Side-chain fit in a minibinder for nicotinic acid mononucleotide adenyltransferase

The site on nicotinic acid mononucleotide adenyltransferase from Algibacter posed a problem of mixed chemistry. A largely hydrophobic N-terminal helix adjoined strands and loops in which aromatic and aliphatic side chains lay among charged and polar ones. A binder had to cover the nonpolar surface while leaving polar groups either hydrated or paired. The candidate was a three-helix minibinder of 70 residues.

Target sequence: MKNILIIAIALFTSITFAQKEKSLTLNKETNQIDAIYYHDNGEVSQTGAFTADGKLDGKWVSFDEAGEKTTVAYYKEGKKVGKWIHFIDGKKKVVNYENNVASL

Starting binder sequence: MSYAEIFLIALRLANGDPKDGLKRFRNFLEGEKEGGAFESKEEEEAIDAALSALDALLAAIDAEEAEESQ

Modelled complex:
Amino acid sequence: MKNILIIAIALFTSITFAQKEKSLTLNKETNQIDAIYYHDNGEVSQTGAFTADGKLDGKWVSFDEAGEKTTVAYYKEGKKVGKWIHFIDGKKKVVNYENNVASL
Amino acid sequence: MSYAEIFLIALRLANGDPKDGLKRFRNFLEGEKEGGAFESKEEEEAIDAALSALDALLAAIDAEEAEESQ
């Protein structure tokens, strides 16, 4: 029990320092956690969802501080899937994933 | 929403089971790290420490349960 308490205090301290501006909402229809993250300037940095057991799921979109998309990503149960689009210097780079594995 | 509130949601989704709630919360933190939500070295180190603490906490619970089964 004493070791469990010490570990819990360390956990609480660690997550306090890791706080990032975000908006998390339980979506009652999907039973997933919908997420919006923000840059320091208040603009959206990412949107997406987590499954009920906490895994990345569905479409995730990342933005720069000017509000332009930087990545469009897809996850299924925490694994990279589908067509990922990276926006680099005004150009698209496409990577297709199947179960975390990149393919052509 | 604070991480404490996120844990409470994880616990609710686990139907109040503390072990399952901790596993769901760990998955969530790992997912945030995988998704690239943390941009500074300090944030990444803090999340890594939290993940390590969660793993140790889950292991301690498993050990206590094994002792109770004997």

All structures and binding effects described here were predicted by computation, and none was observed in an experiment. Each mutant was made from, and compared with, the reference, meaning the best design up to that point.

1. G35D, in binder helix 2, gave a far lower predicted affinity. The backbone of Gly35 had formed a hydrogen bond with target Gln46, whereas the mutant could not be placed reliably on the target. Aspartate may have brought bulk and charge where there was little room, but no dependable contacts were available to confirm this.

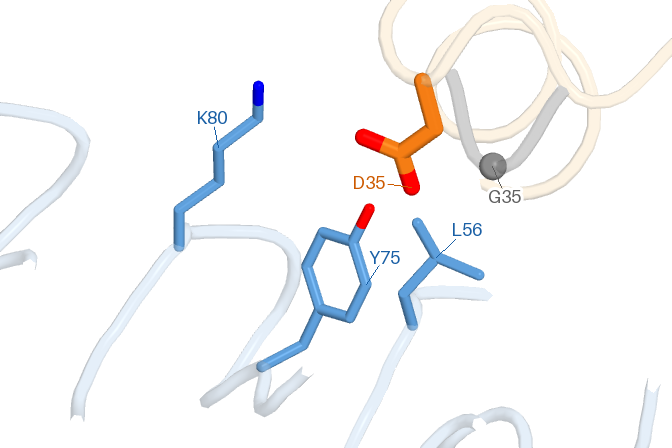
The G35D mutant laid onto the earlier design's pose, with the old side chain in gray, the new one in orange and target Leu56, Tyr75 and Lys80 in blue. Here and below, any dashes link polar atoms that lie close in one sampled model; the description keeps to bonds found in a majority of the models.

2. G31V, one turn earlier in helix 2, was far inferior by the score. Gly31 had grazed target Phe50 and Leu56, and with valine the binding geometry became uncertain. Glycine lets a helix approach another surface very closely, so a branched side chain plausibly obstructed that approach.

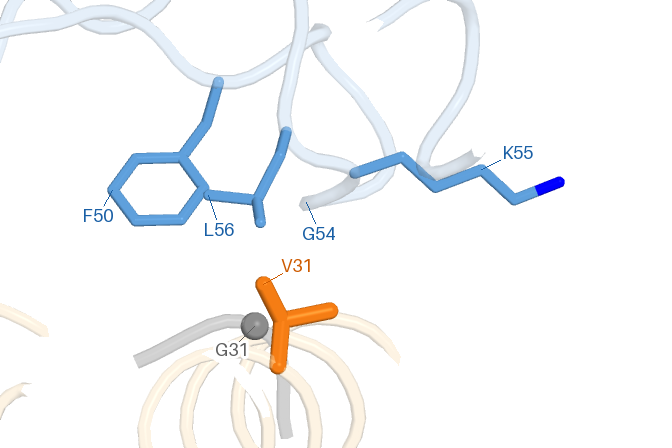
G31V beside target Phe50, Gly54, Lys55 and Leu56.

3. A56S, in helix 3, left predicted affinity about the same. Ala56 had rested against Ile7 of the target helix, while the more polar serine found no lasting partner. Elsewhere, binder Glu39 gained a hydrogen bond to target His39. The lost methyl contact was apparently minor or compensated, and the starting design remained the reference.

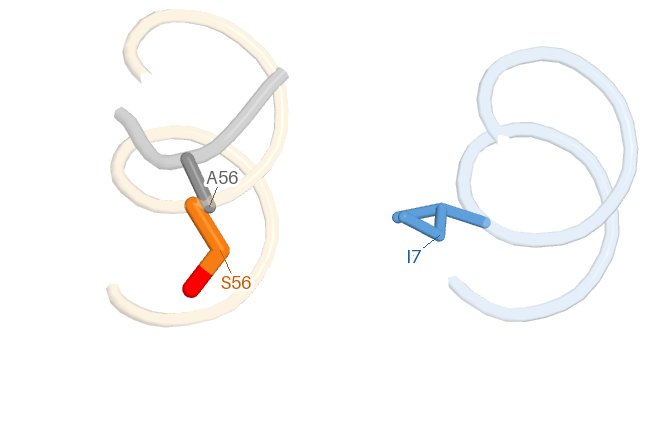
A56S beside target Ile7.

4. With A46L, also in helix 3, the mutant was roughly level with the reference. Leucine lay against target Phe17 and Ala18, as alanine had, so its extra carbons reached no new partner. The hydrogen bond from binder Glu39 to target His39 appeared again, and binder Glu64 lost contact with target Met1. The swap was not kept.

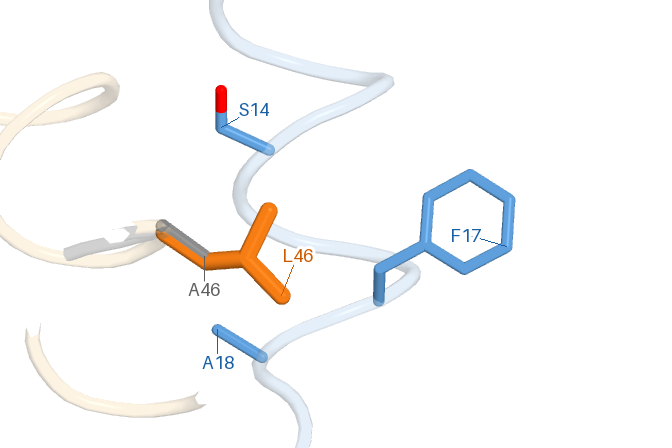
A46L with target Ser14, Phe17 and Ala18.

5. E34G, in helix 2, made no appreciable difference to the score. Glu34 had leaned on target Leu56, whereas glycine only brushed Leu56 and Tyr75. Binder Tyr3 and Ala46 also lost their respective contacts with target Lys22 and Phe17. The glutamate stayed, although its side chain seemed to contribute little.

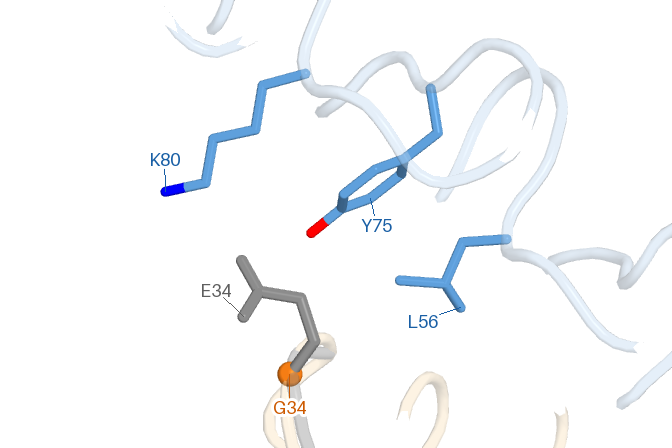
E34G with target Leu56, Tyr75 and Lys80.

6. A10F, in helix 1, gave a far higher predicted affinity. Ala10 had made no persistent contact, but phenylalanine reached target Ile33 on a strand and Gly54 in a loop. A glycine leaves the backbone accessible to a flat ring, and covering this patch probably supplied much of the gain. Binder Met1 also gained a backbone hydrogen bond to target Lys22, and binder Phe7 met target Phe12, while some packing by helices 2 and 3 was lost. This mutant became the reference.

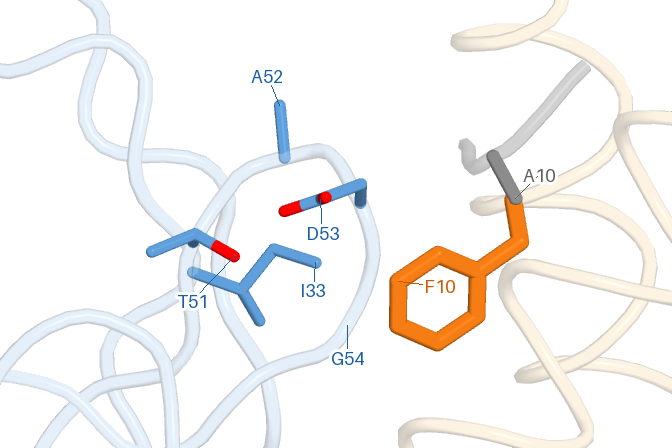
A10F with target Ile33 and the loop from Thr51 to Gly54.

7. After E43A, in helix 3, predicted affinity was essentially unchanged. Glu43 had lain against target Ala18 and Gln19 and formed a hydrogen bond to the backbone of Lys20; alanine kept only a glancing contact with Ala18. Binder Glu34 meanwhile gained a hydrogen bond to target Tyr75. That may have compensated, or competition from water may have made the original bond worth little. Glu43 was retained.

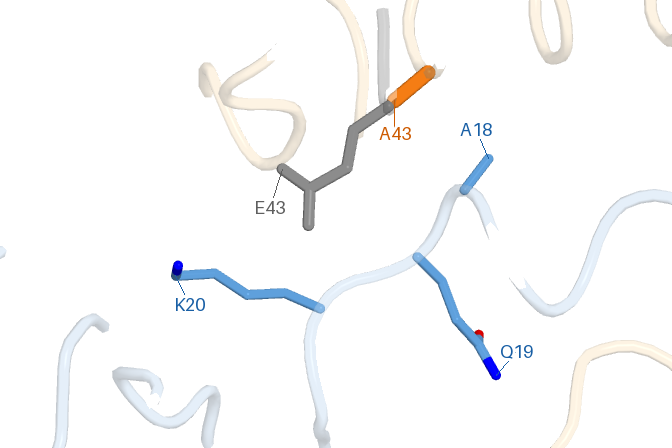
E43A beside target Ala18, Gln19 and Lys20.

8. A37L, in the loop after helix 2, was superior by the score. Alanine had touched only target Tyr37, while leucine extended to Gln46 and Trp60 on the target strands as well. Broader nonpolar contact with the aromatic rings probably outweighed the loss of the hydrogen bond between binder Gly35 and target Gln46. The new reference carried both A10F and A37L.

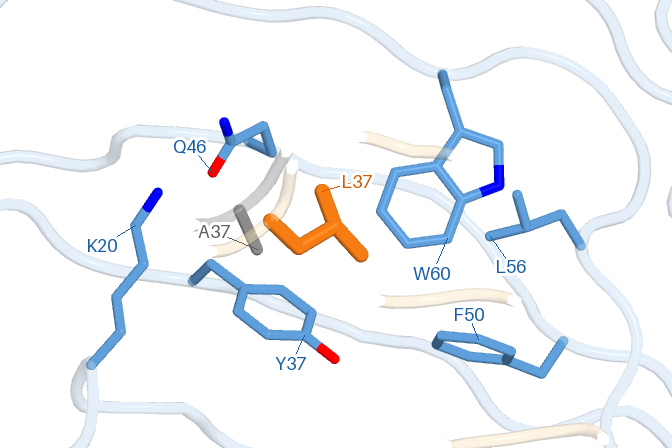
A37L among target Lys20, Tyr37, Gln46, Phe50, Leu56 and Trp60.

9. A60M, late in helix 3, was neutral by the score and was set aside. Although Ala60 had touched target Ile4 in the starting design, it had no stable partner in the current reference, and methionine found none either. The added hydrophobic surface presumably went unused.

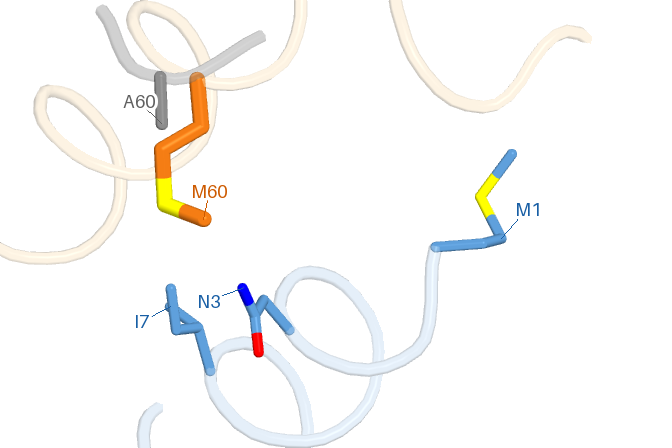
A60M with target Met1, Asn3 and Ile7.

10. G31V, now made in the reference containing Phe10 and Leu37, gave a much lower predicted affinity. This time valine could be placed, pressing on target Phe50 and Leu56 where glycine had only skimmed Leu56. However, the backbone hydrogen bond between binder Phe28 and target Gly54 disappeared, as did the contacts of binder Asn27 with target Lys55 and binder Leu37 with target Gln46. The side chain appeared to act as a wedge, gaining contact at its neighbours' expense.

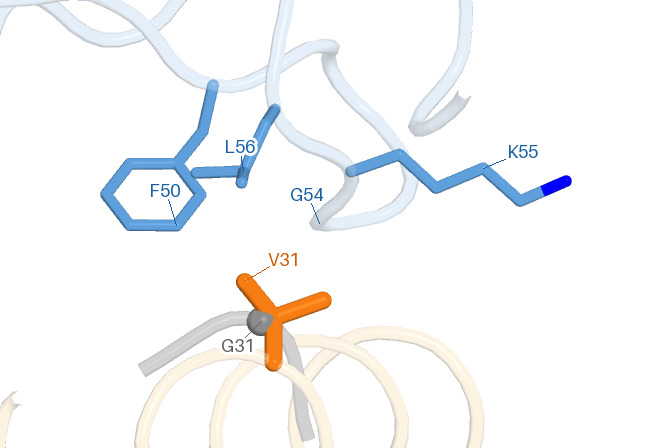
G31V with target Phe50 and the loop residues Gly54, Lys55 and Leu56.

11. The helix 2 swap F28H scored on a par with the reference. Histidine preserved the contact with target Phe50 and the backbone hydrogen bond to Gly54, but no longer reached Leu24. A smaller, more polar ring thus seemed adequate, though it offered no advantage, and Phe28 stayed.

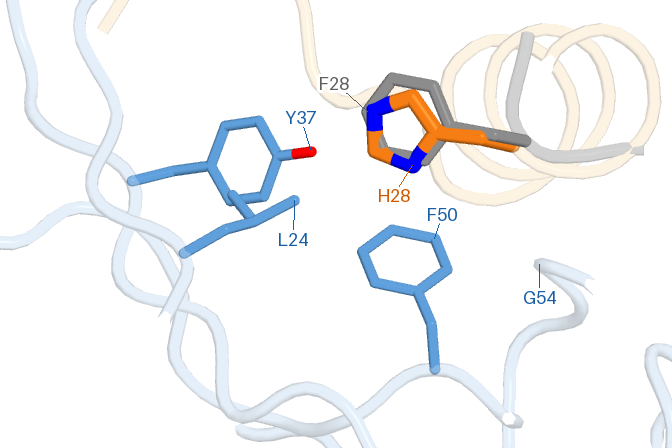
F28H among target Leu24, Tyr37, Phe50 and Gly54.

12. F10V, in helix 1, made the design markedly inferior by the score. Valine scarcely reached target Ile33 and lost Gly54 altogether, and binder Phe7 and Leu11 parted from target Leu5. Together with the earlier result for alanine, this suggested that hydrophobic character alone was insufficient: the position needed the reach or flat face of the ring.

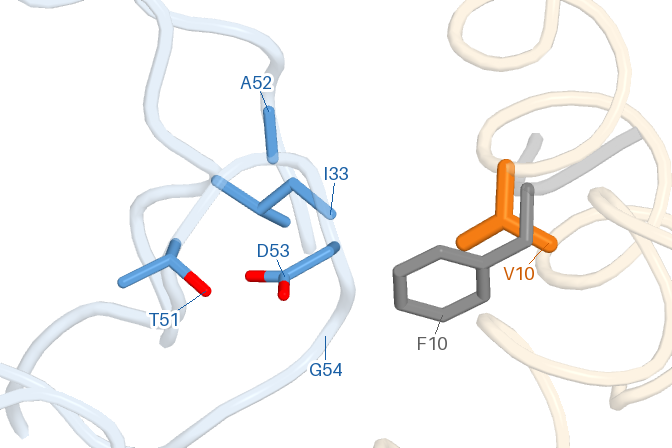
F10V with target Ile33, Thr51, Ala52, Asp53 and Gly54.

13. I6K, also in helix 1, hardly moved the predicted affinity. Isoleucine had contacted target Lys22 and Leu24, and lysine kept only Leu24. Binder Met1 and Tyr3 lost hydrogen bonds to target Lys22, while binder Ile9 gained contact with target Leu24. The methylene chain of lysine may have stood in for part of the isoleucine. The swap was not carried forward.

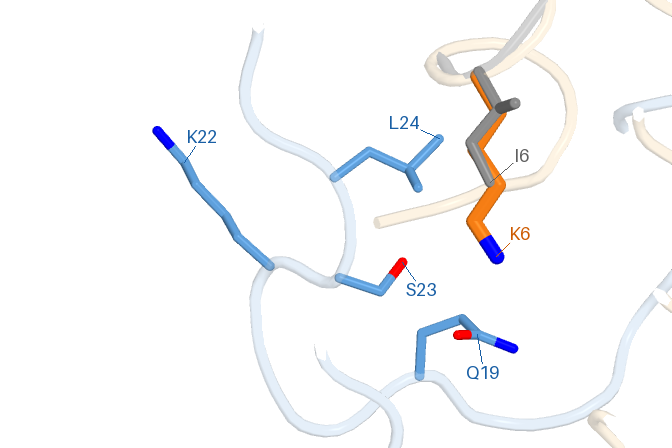
I6K beside target Gln19, Lys22, Ser23 and Leu24.

14. With G31I, in helix 2, predicted affinity was far lower. Like valine, isoleucine lodged against target Phe50 and Leu56, and again binder Asn27 lost target Lys55 and binder Leu37 lost target Gln46. The repeated pattern supported a steric explanation, in which even a chemically compatible side chain disturbed the seating of the helix.

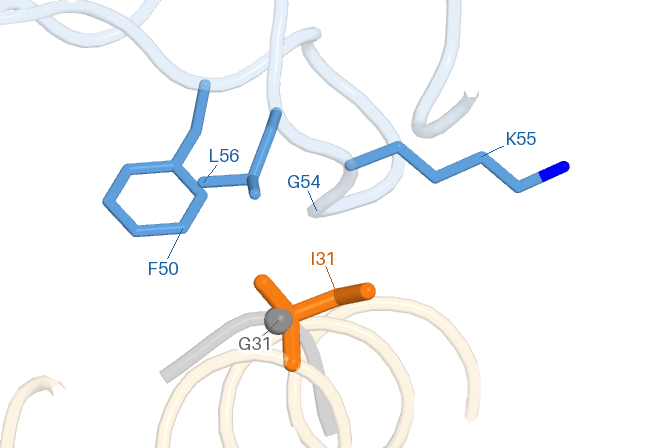
G31I beside target Phe50, Gly54, Lys55 and Leu56.

15. I61V, late in helix 3, was about equal to the reference and did not replace it. Both side chains lay against target Ile4, so the extra carbon of isoleucine seemed dispensable. Elsewhere, binder Tyr3 gained a hydrogen bond to target Gln19, and binder Ala46 lost target Phe17.

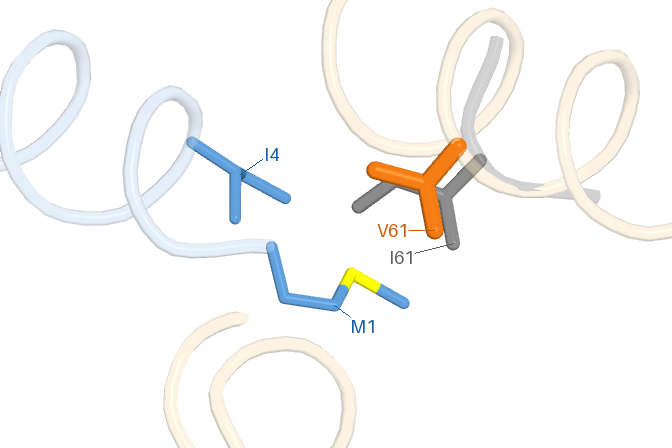
I61V with target Met1 and Ile4.

16. L54V, in the middle of helix 3, gave a higher predicted affinity. Leucine and valine both contacted target Phe12, so the local contacts did not explain the gain. Farther away, binder Ser2 and Ala4 met target Thr16 and Phe12 respectively, and binder Tyr3 exchanged its hydrogen bond to target Lys22 for one from its backbone to Gln19. Binder Glu43 lost its contact with target Gln19 and its hydrogen bond to Lys20. The shorter side chain may have let the target helix settle differently against helix 1. L54V joined A10F and A37L in the reference.

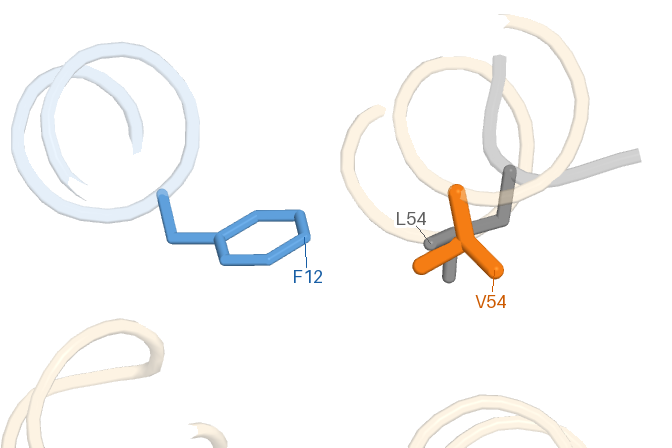
L54V beside target Phe12.

17. E34W, in helix 2, left the score much as it was. In place of the glutamate's contact with target Leu56, tryptophan lay against target Lys80 and Asn100 and formed a hydrogen bond to the backbone of Gly78. These contacts with polar groups perhaps did little more than replace water, and the swap was not adopted.

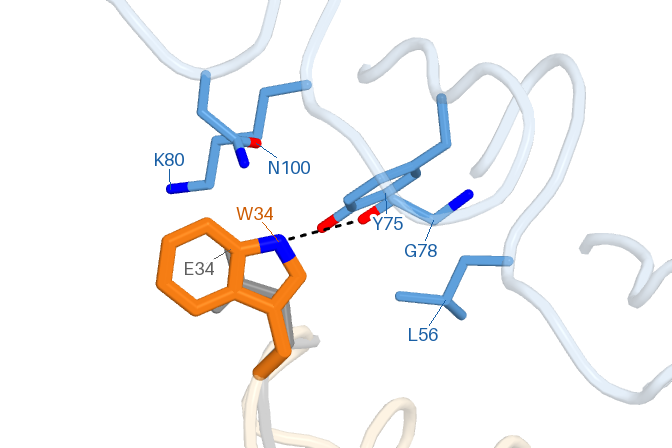
E34W among target Leu56, Tyr75, Gly78, Lys80 and Asn100.

The best design overall combined A10F, A37L and L54V. Its predicted affinity was far higher than that of the start, and its interface was modelled with confidence.

Final binder sequence: MSYAEIFLIFLRLANGDPKDGLKRFRNFLEGEKEGGLFESKEEEEAIDAALSAVDALLAAIDAEEAEESQ

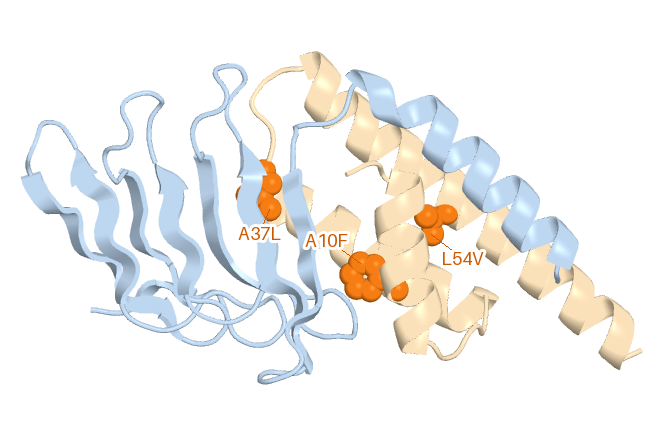
The whole final complex, with the target in pale blue, the binder in pale orange and the side chains changed by A10F, A37L and L54V as orange spheres.

For this target, the predictions favored nonpolar side chains sized to their surroundings: phenylalanine at binder position 10 to span target Ile33 and Gly54, leucine at 37 against target Tyr37, Gln46 and Trp60, and valine rather than leucine at 54 beside target Phe12. In the final model, binder Phe7 and Leu57 also covered the hydrophobic target helix, while binder Arg24, Asn27 and Phe28 formed hydrogen bonds to the target backbone from Ala52 to Gly54, although these contributions were not isolated.

The predictions also favored keeping glycine at binder positions 31 and 35. The changes to avoid were branched side chains at 31, aspartate at 35 and small residues at 10. The swaps tried at 6, 28, 34, 43, 46, 56, 60 and 61 were tolerated without predicted benefit. Added bulk was favored only where it reached further nonpolar surface and left helix 2 seated against the target.